Client: The target is cobyrinic acid ac-diamide synthase from the Terrabacteria group.

Target sequence: MIVTVAGFKGGVAKTTSAVHLAAYLQRLAPTLLVDGDANRSASLWASHEGLPFTVVPEAQAMKYARQFEHIVIDTGARPSGDELRDLVGGCDLLVLLTNPEAMSLDALLQTTEALQNLGGQYRILLTLVPPSPSREGEEARALLEAESLPVMRAAIRQTSAFRHASAQGVPVYGLKGSRSAKLAWLDYERAAQEIVAAIQEKA

Starting minibinder: MDDDDDDDFDLDKYNRMIDKLFDEYKPFFSEKNLDIFFKLRKRVSNAKNGEEVRKLVFFALLIFLQAVQREKKEEQ

Here is the predicted structure of the unmutated complex.
């Protein structure tokens, strides 16, 4: 399967999500992560040789693609409304990231009409969700649901564990002795299970 | 730093690469992806700078990756 990860604004955990979705899919079958980001953030994470899957820059993706059953694509540029069709046309599911902050939600909501025309070809994943007692995650979900947008039931909590995992070049479950890292991995497991289920339902 | 951006910008090089990949993988394109590809191919030919070409080549890559996946399924 091909899963593409995108966002309309920076600071939505795009590379973290691509890395953890690839880590999940690698447990199912050989998985390639294509680094399309101009800053090469996924390639930097991979440079520590602690990731269980292969990472290549976009220029090398065709050379390696036949070797892998699953491909996760970490996109580079913020897509326009017109470019959303090009993205969904090139994957089995487009995962659009937003965090609950007003500027991030506003950037996504500015494309609501284009998004509504894509039907079931994408899902919205809330990332960097503040923990209880904050209601920002619930409020963000309610805004997205009011626009009839396909927001995932899964959400990714805000935690410093992802920064520590990135610094060590491992998935977040590679951090030993950390309860927050275990909970962070559970969030991505739930998200990945929901993504796989969505793709299989369309098949 | 993106060391090769200016050195890699050559519109004719990208056009030849895309056309070669299309000839190889076109049997595995869906009808929708054929339509998207021809629109992208026209935009690549009219691109005015390296940043625009790189973005359009990325969208074409997505279609080629799907074609590779379809080819693999048909071989099994």
């Amino acid at each position: 399967m091909i899963v593409t990860v995108a966002g309309f604004k920076g600071g939505v955990a795009k590379t973290t999500s691509a890395v953890h979705l690839a880590a999940y899919l690698q447990r199912l079958a050989p998985t390639l992560l294509v680094d399309g980001d101009a800053n090469r953030s996924a390639s930097l994470w991979a440079s520590h040789e602690g990731l269980p899957f292969t990472v290549v820059p976009e220029a090398q993706a065709m050379k390696y693609a036949r070797q892998f059953e699953h491909i996760v694509i970490d996109t580079g540029a913020r897509p326009s409304g017109d470019e959303l069709r090009d993205l969904v046309g090139g994957c089995d599911l487009l995962v659009l990231l937003t965090n609950p902050e007003a500027m991030s939600l506003d950037a996504l909501l500015q494309t609501t009409e284009a998004l509504q025309n894509l039907g079931g070809q994408y899902r919205i994943l809330l990332t960097l969700v503040p923990p209880s007692p904050s209601r920002e995650g619930e409020e963000a979900r309610a805004l997205l649901e009011a626009e009839s947008l396909p927001v995932m039931r899964a959400a990714i909590r805000q935690t410093s564990a992802f920064r520590h995992a990135s610094a060590q070049g491992v998935p977040v479950y590679g951090l030993k002795g950390s309860r927050s890292a275990k909970l962070a991995w559970l969030d991505y497991e739930r998200a990945a299970q929901e993504i796989v289920a969505a793709i299989q339902e369309k098949a | 730093m993106d060391d090769d951006d200016d050195d890699d910008f050559d519109l004719d090089k990208y056009n030849r690469m895309i056309d070669k990949l299309f000839d190889e993988y076109k049997p595995f394109f869906s009808e929708k992806n054929l339509d998207i590809f021809f629109k992208l191919r026209k935009r690549v030919s009219n691109a005015k700078n390296g940043e625009e070409v790189r973005k359009l080549v990325f969208f074409a890559l997505l279609i080629f990756l799907q074609a590779v996946q379809r080819e693999k399924k048909e071989e099994q």

Consultant: Every structure and outcome here is a computer prediction, with each effect judged by a modelled interface score and nothing measured in a lab.

Client: What does the first round do, with L65→F and E75→N in the binder's third helix?

Consultant: The pair ranks far worse, so the starting design remains the reference. L65 rests against target A61 and M62, and the bulkier F65 also reaches A65 and I73. N75 gives up the salt bridge to target R66 and finds no lasting partner. Either swap could be responsible.

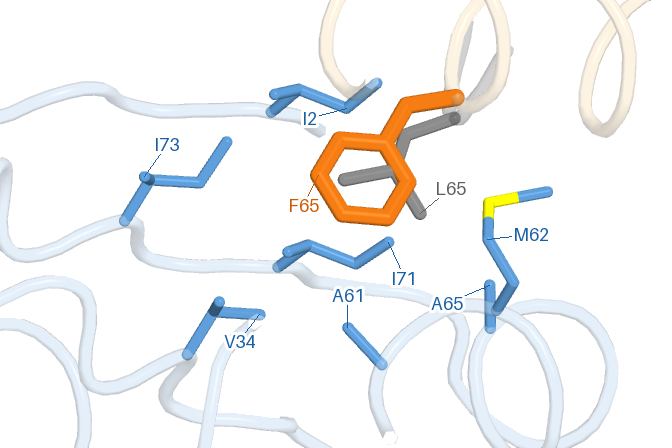
L65→F near target A61, M62, A65 and I73, with the old side chain gray, the new one orange and target residues blue. Here and below, any dashes link polar atoms that lie close in one sampled model; the text counts only contacts that most of the models share.

Client: And Q69→F, on the same helix?

Consultant: Predicted binding is improved, and this becomes the reference. Q69 touches target I2 and hydrogen-bonds to the backbone of target F68. The ring trades that bond for packing against target M1, I2, E69 and I71, and covering this largely nonpolar patch probably explains the gain.

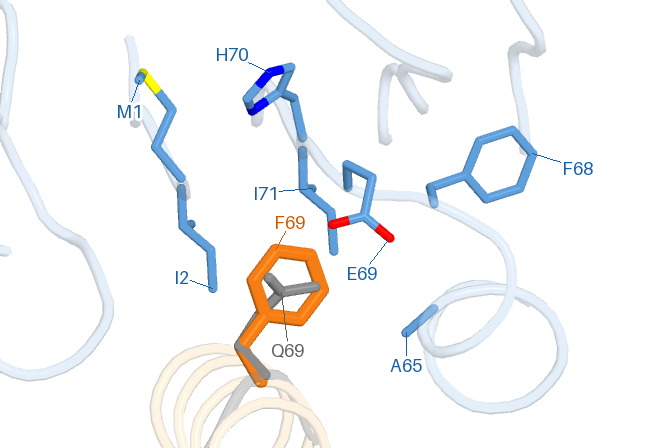
Q69→F among target M1, I2, F68, E69 and I71.

Client: What about L61→T?

Consultant: The ranking is about the same, so the reference stays. L61 lies against target E58, A61 and M62, which the shorter threonine only grazes. That packing appears to be dispensable.

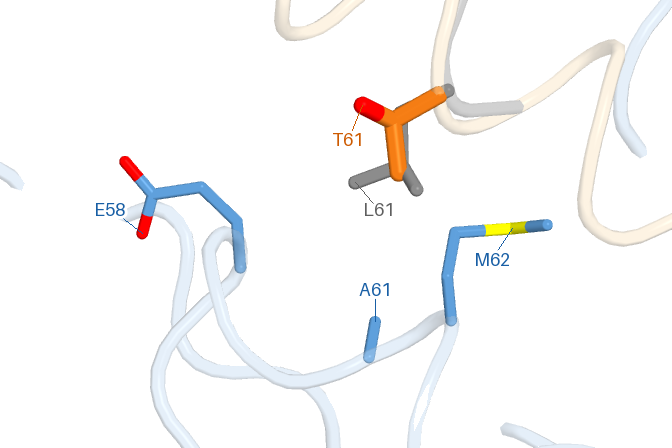
L61→T beside target E58, A61 and M62.

Client: How does Q66→L fare?

Consultant: It is inferior by the score and is dropped. Q66 sits against target G90 and hydrogen-bonds to the backbone of C91. Leucine touches target I2 and G90 but makes no contact of any kind with C91, which may be the cost. Binder N33 also stops packing against target G89.

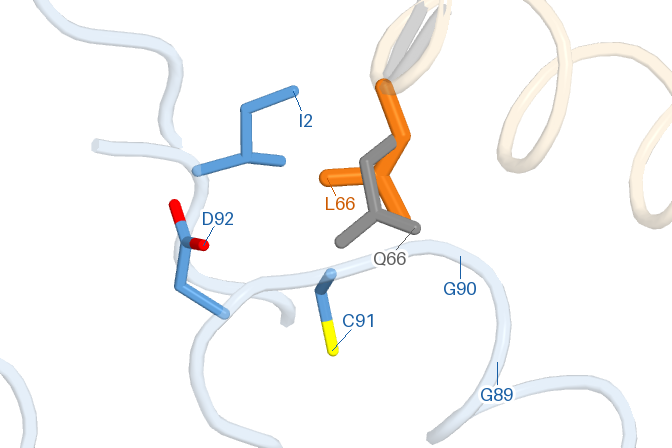
Q66→L near target I2, G90 and C91.

Client: Suppose F58→L comes together with F69→Q.

Consultant: That design is predicted to bind more weakly, and the reference holds. In the third helix, F58 contacts target E58, I73 and T75, whereas leucine keeps only T75. Q69 retains just target I2 from the ring's patch. Undoing the earlier gain probably contributes, so the cost of L58 alone is unclear.

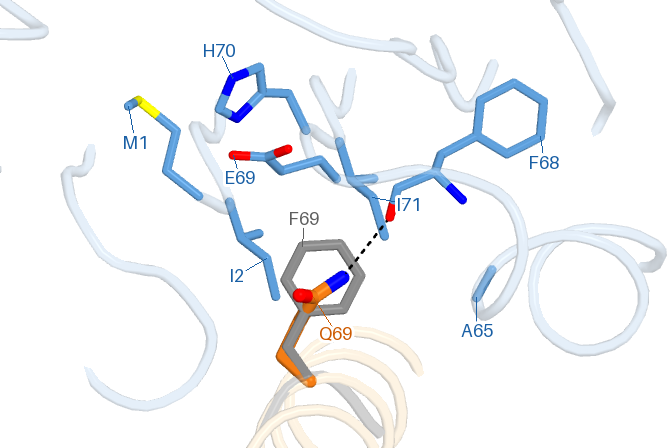
F69→Q beside target M1, I2, E69 and I71.

Client: What happens with L65→F alone?

Consultant: It ranks far worse and is discarded. Beyond leucine's partners, target A61 and M62, the ring reaches V34, A65, I71 and I73, while binder L61 loses touch with target A61. I infer that the ring is too bulky here and disturbs the helix's fit despite its extra contacts. This swap could account for the first round's loss by itself.

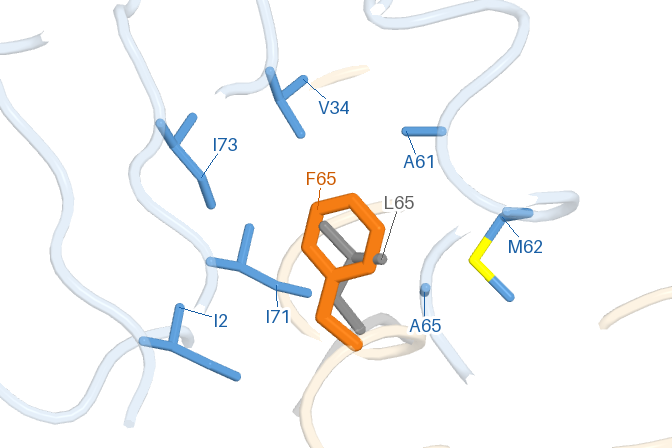
L65→F among target V34, A61, M62, A65, I71 and I73.

Client: How about Q66→V with E71→S?

Consultant: Predicted binding is reduced, so neither is kept. Valine still touches target G90 but loses the bond to C91. Farther along the helix, serine replaces the salt bridge to target R66 with a hydrogen bond. The binder's second helix also lets go of target G89 and Q121. The two swaps' effects can't be separated.

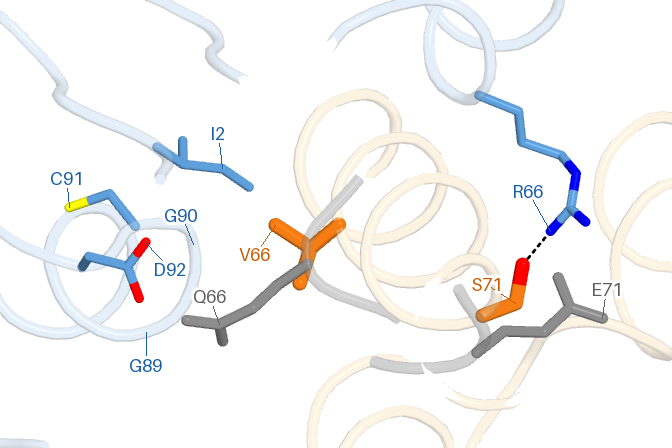
Q66→V and E71→S with target R66, G90 and C91.

Client: What comes of F58→N and E75→R?

Consultant: They are predicted to diminish binding sharply, and the reference stands. The binder shifts on the target. Small, polar N58 keeps target E58 but loses I73 and T75. R75 puts a positive charge where glutamate pairs with target R66, and it makes no stable contact. Both lost packing and reversed charge are plausible causes.

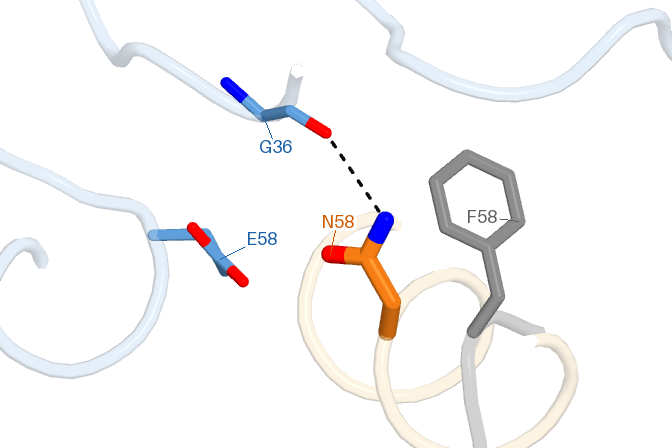
F58→N near target G36 and E58, with the old binder laid onto the new pose.

Client: And K72→W, toward the end of the third helix?

Consultant: This is far inferior by the score and is rejected. K72 hydrogen-bonds to the backbone of target R66 and F68 and forms a salt bridge with target E69. Tryptophan merely leans on R66. The site seems to need lysine's charged, hydrogen-bonding tip.

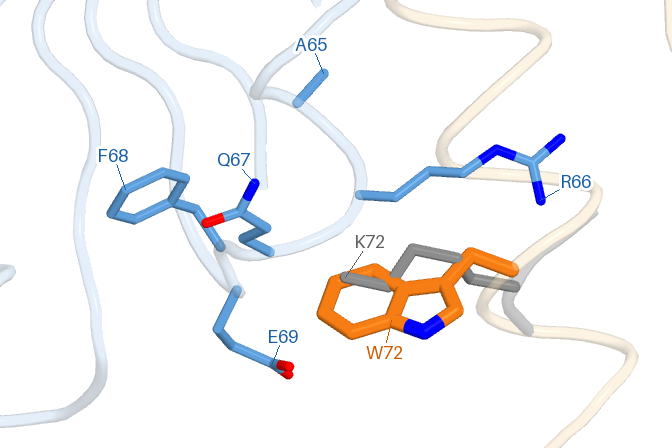
K72→W beside target R66, F68 and E69.

Client: What do Y25→L and L65→W give?

Consultant: The design ranks far worse, leaving the reference in place. Y25, in the first helix, and L65 both rest on target M62 in the reference. The variant can't be placed reliably, so its contacts offer no explanation. Crowding by tryptophan would fit the phenylalanine result at 65, but Y25→L may contribute.

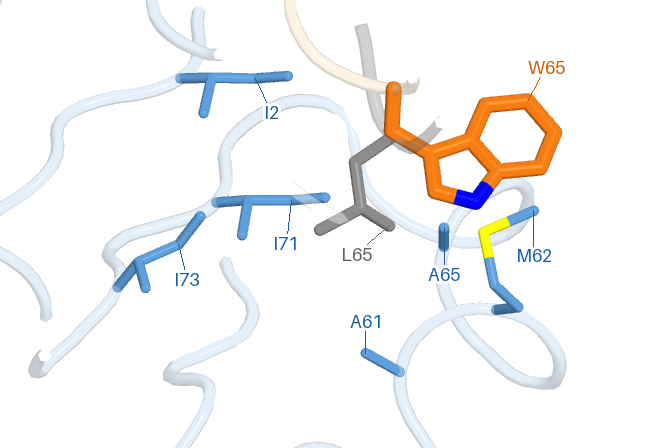
L65→W near target A61, M62 and I73, with the variant laid onto the earlier design's pose.

Client: What about F58→T plus Q66→W?

Consultant: Predicted binding is greatly reduced, and both are dropped. T58 only brushes target E58 and no longer reaches I73 or T75. W66 packs against target I2, G90 and C91 without glutamine's backbone bond, and binder N33 loses target G89. Removing the ring at 58 is a likely cause, though tryptophan's bulk could also hurt.

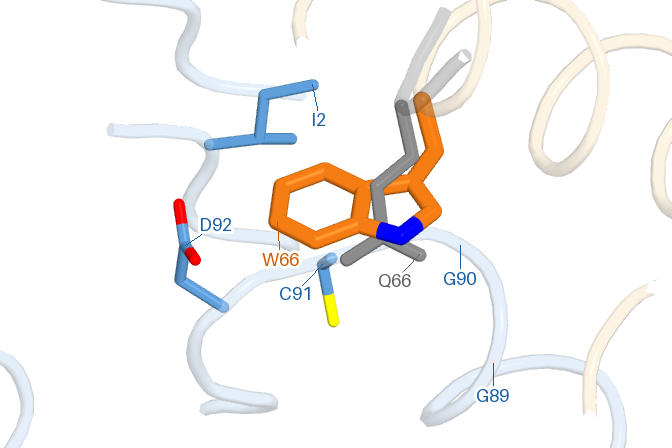
Q66→W beside target I2, G90 and C91.

Client: How does F59→L turn out?

Consultant: Predicted binding is essentially unchanged, so the reference keeps F59. This third-helix ring lies across target E83, D86 and L87. Leucine preserves the contacts with D86 and L87, which appears to be enough.

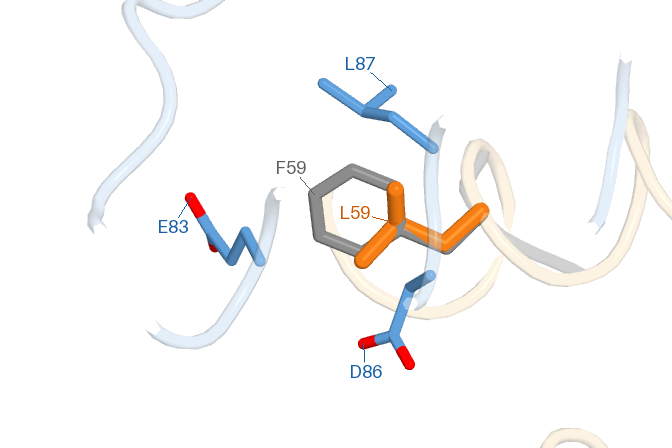
F59→L against target E83, D86 and L87.

Client: And K55→L combined with F69→T?

Consultant: The combination is predicted to bind much more weakly and is set aside. Earlier in the third helix, L55 keeps lysine's contact with target A77 but can't form its salt bridge to E83. T69 hardly reaches target I2 and leaves the rest of the ring's patch, while binder K72 loses its bridge to target E69. Both swaps may share in the loss.

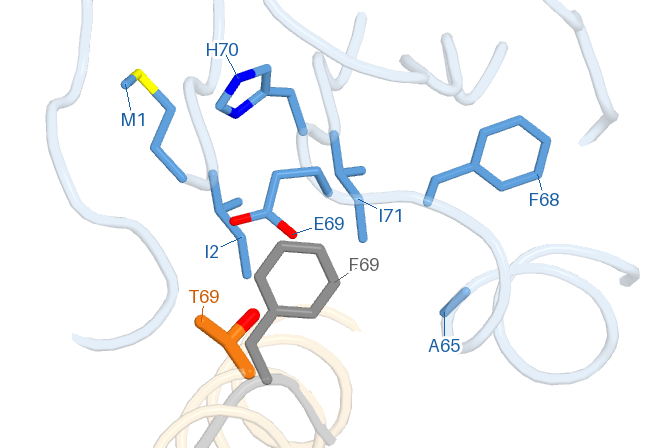
F69→T near target M1, I2, E69 and I71.

Client: What does K55→H do?

Consultant: It ranks about level with the reference and isn't adopted. Histidine still touches target A77, and it replaces the salt bridge to E83 with packing and a hydrogen bond. Binder R43 loses its bridge to target D86. A polar partner for E83 seems sufficient at 55, even without a full charge.

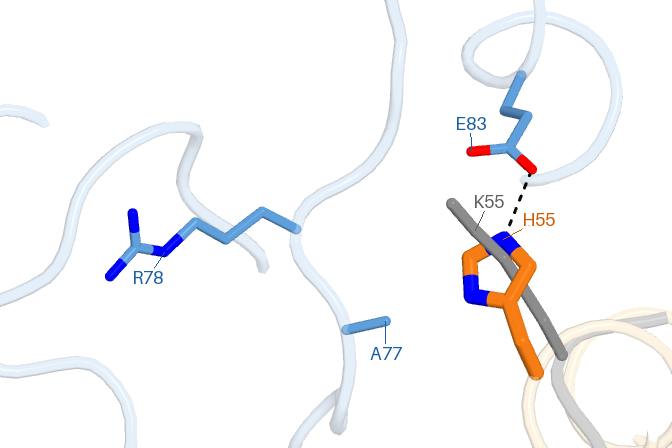
K55→H beside target A77 and E83.

Client: How about L40→K in the second helix and I63→Y in the third?

Consultant: Together they are far inferior by the score, so the reference stays. L40 only skims target D86, and lysine forms a salt bridge there. I63 is marginally in contact with target G90, as tyrosine is with D86. Meanwhile, binder K32 loses its hydrogen bond to target Q121, and N33 releases G89. Those losses may outweigh the new bridge, but neither swap can be singled out.

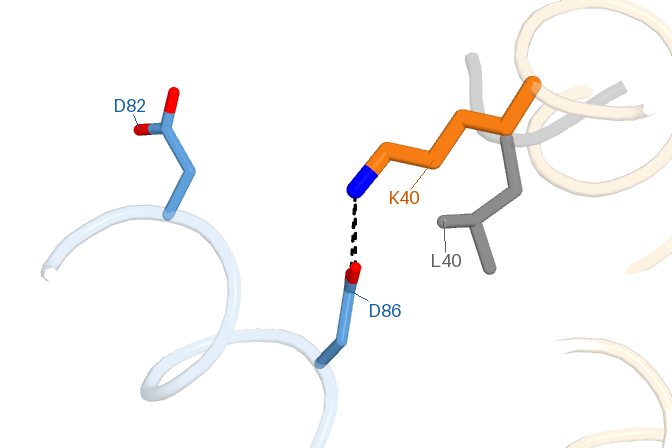
L40→K near target D82 and D86.

Client: What is the effect of L21→Q, in the first helix?

Consultant: There is no real change in rank, and the reference keeps leucine. L21 packs against target M62, which glutamine scarcely touches. Other binder residues also cover M62, perhaps making this contact redundant.

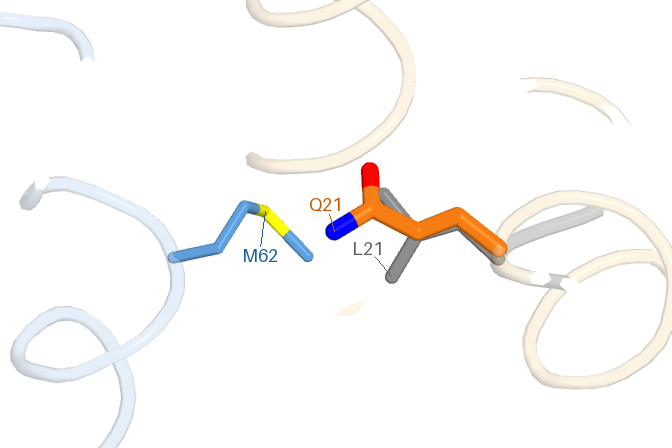
L21→Q next to target M62.

Client: And F58→Y?

Consultant: Predicted binding is strongly reduced, so F58 stays. Tyrosine keeps target E58 and T75 but loses I73, and binder L61 comes away from target A61. The added hydroxyl gains no hydrogen bond to the target and probably keeps the ring from settling against nonpolar I73.

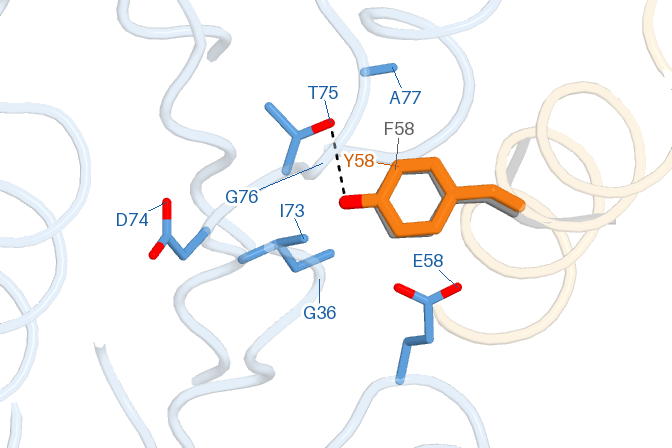
F58→Y among target G36, E58, I73 and T75.

Client: What happens with F59→Y and Q66→M?

Consultant: The pair is superior by the score and becomes the reference. Y59 retains the packing on target E83, D86 and L87 and adds a hydrogen bond to E83. M66 gives up glutamine's backbone bond but packs against target I2, G90 and C91. A hydroxyl plausibly suits that acidic surface, and flexible methionine may fit where branched side chains don't. Neither swap appears alone, so the credit can't be assigned.

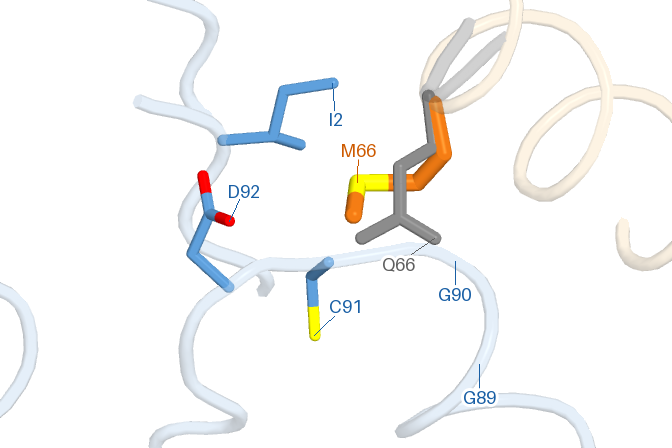
Q66→M against target I2, G90 and C91.

Client: Which design is best overall?

Consultant: The one carrying Q69→F, F59→Y and Q66→M. It ranks far better than the start, and its interface is predicted with confidence.

Final sequence: MDDDDDDDFDLDKYNRMIDKLFDEYKPFFSEKNLDIFFKLRKRVSNAKNGEEVRKLVFYALLIFLMAVFREKKEEQ

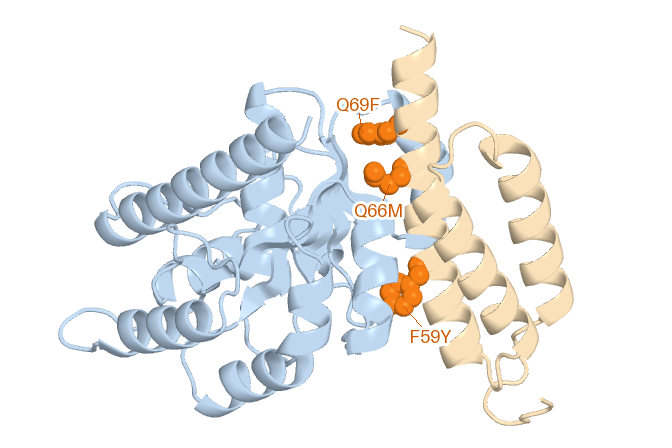
The whole final complex, with the target pale blue, the binder pale orange and the side chains that differ from the start as orange spheres.

Client: So what does this target want from a binder?

Consultant: The predictions favor a third helix with closely fitted nonpolar side chains and polar partners around them. They prefer phenylalanine at binder position 58, against target I73 and T75, and at 69, over target M1, I2 and I71. At 65 they favor leucine against target A61 and M62. Methionine at 66 and tyrosine at 59 are supported as a pair.

Among the polar contacts, they favor lysine at binder 72 for target E69 and the nearby backbone, and lysine or histidine at 55 for target E83. Binder E71 and E75 pair with target R66, and K32 and N33 hold target Q121 and G89. These look worth preserving, though none is changed on its own. Binder positions 21, 59 and 61 tolerate some substitution.

The predictions argue against aromatic bulk at binder 65, tryptophan at 72, leucine at 66 and tyrosine at 58. Designs with smaller residues at 58 also rank worse, although each carries a second swap. Extra contacts or a new salt bridge are no guarantee of tighter predicted binding, especially when neighboring contacts are lost.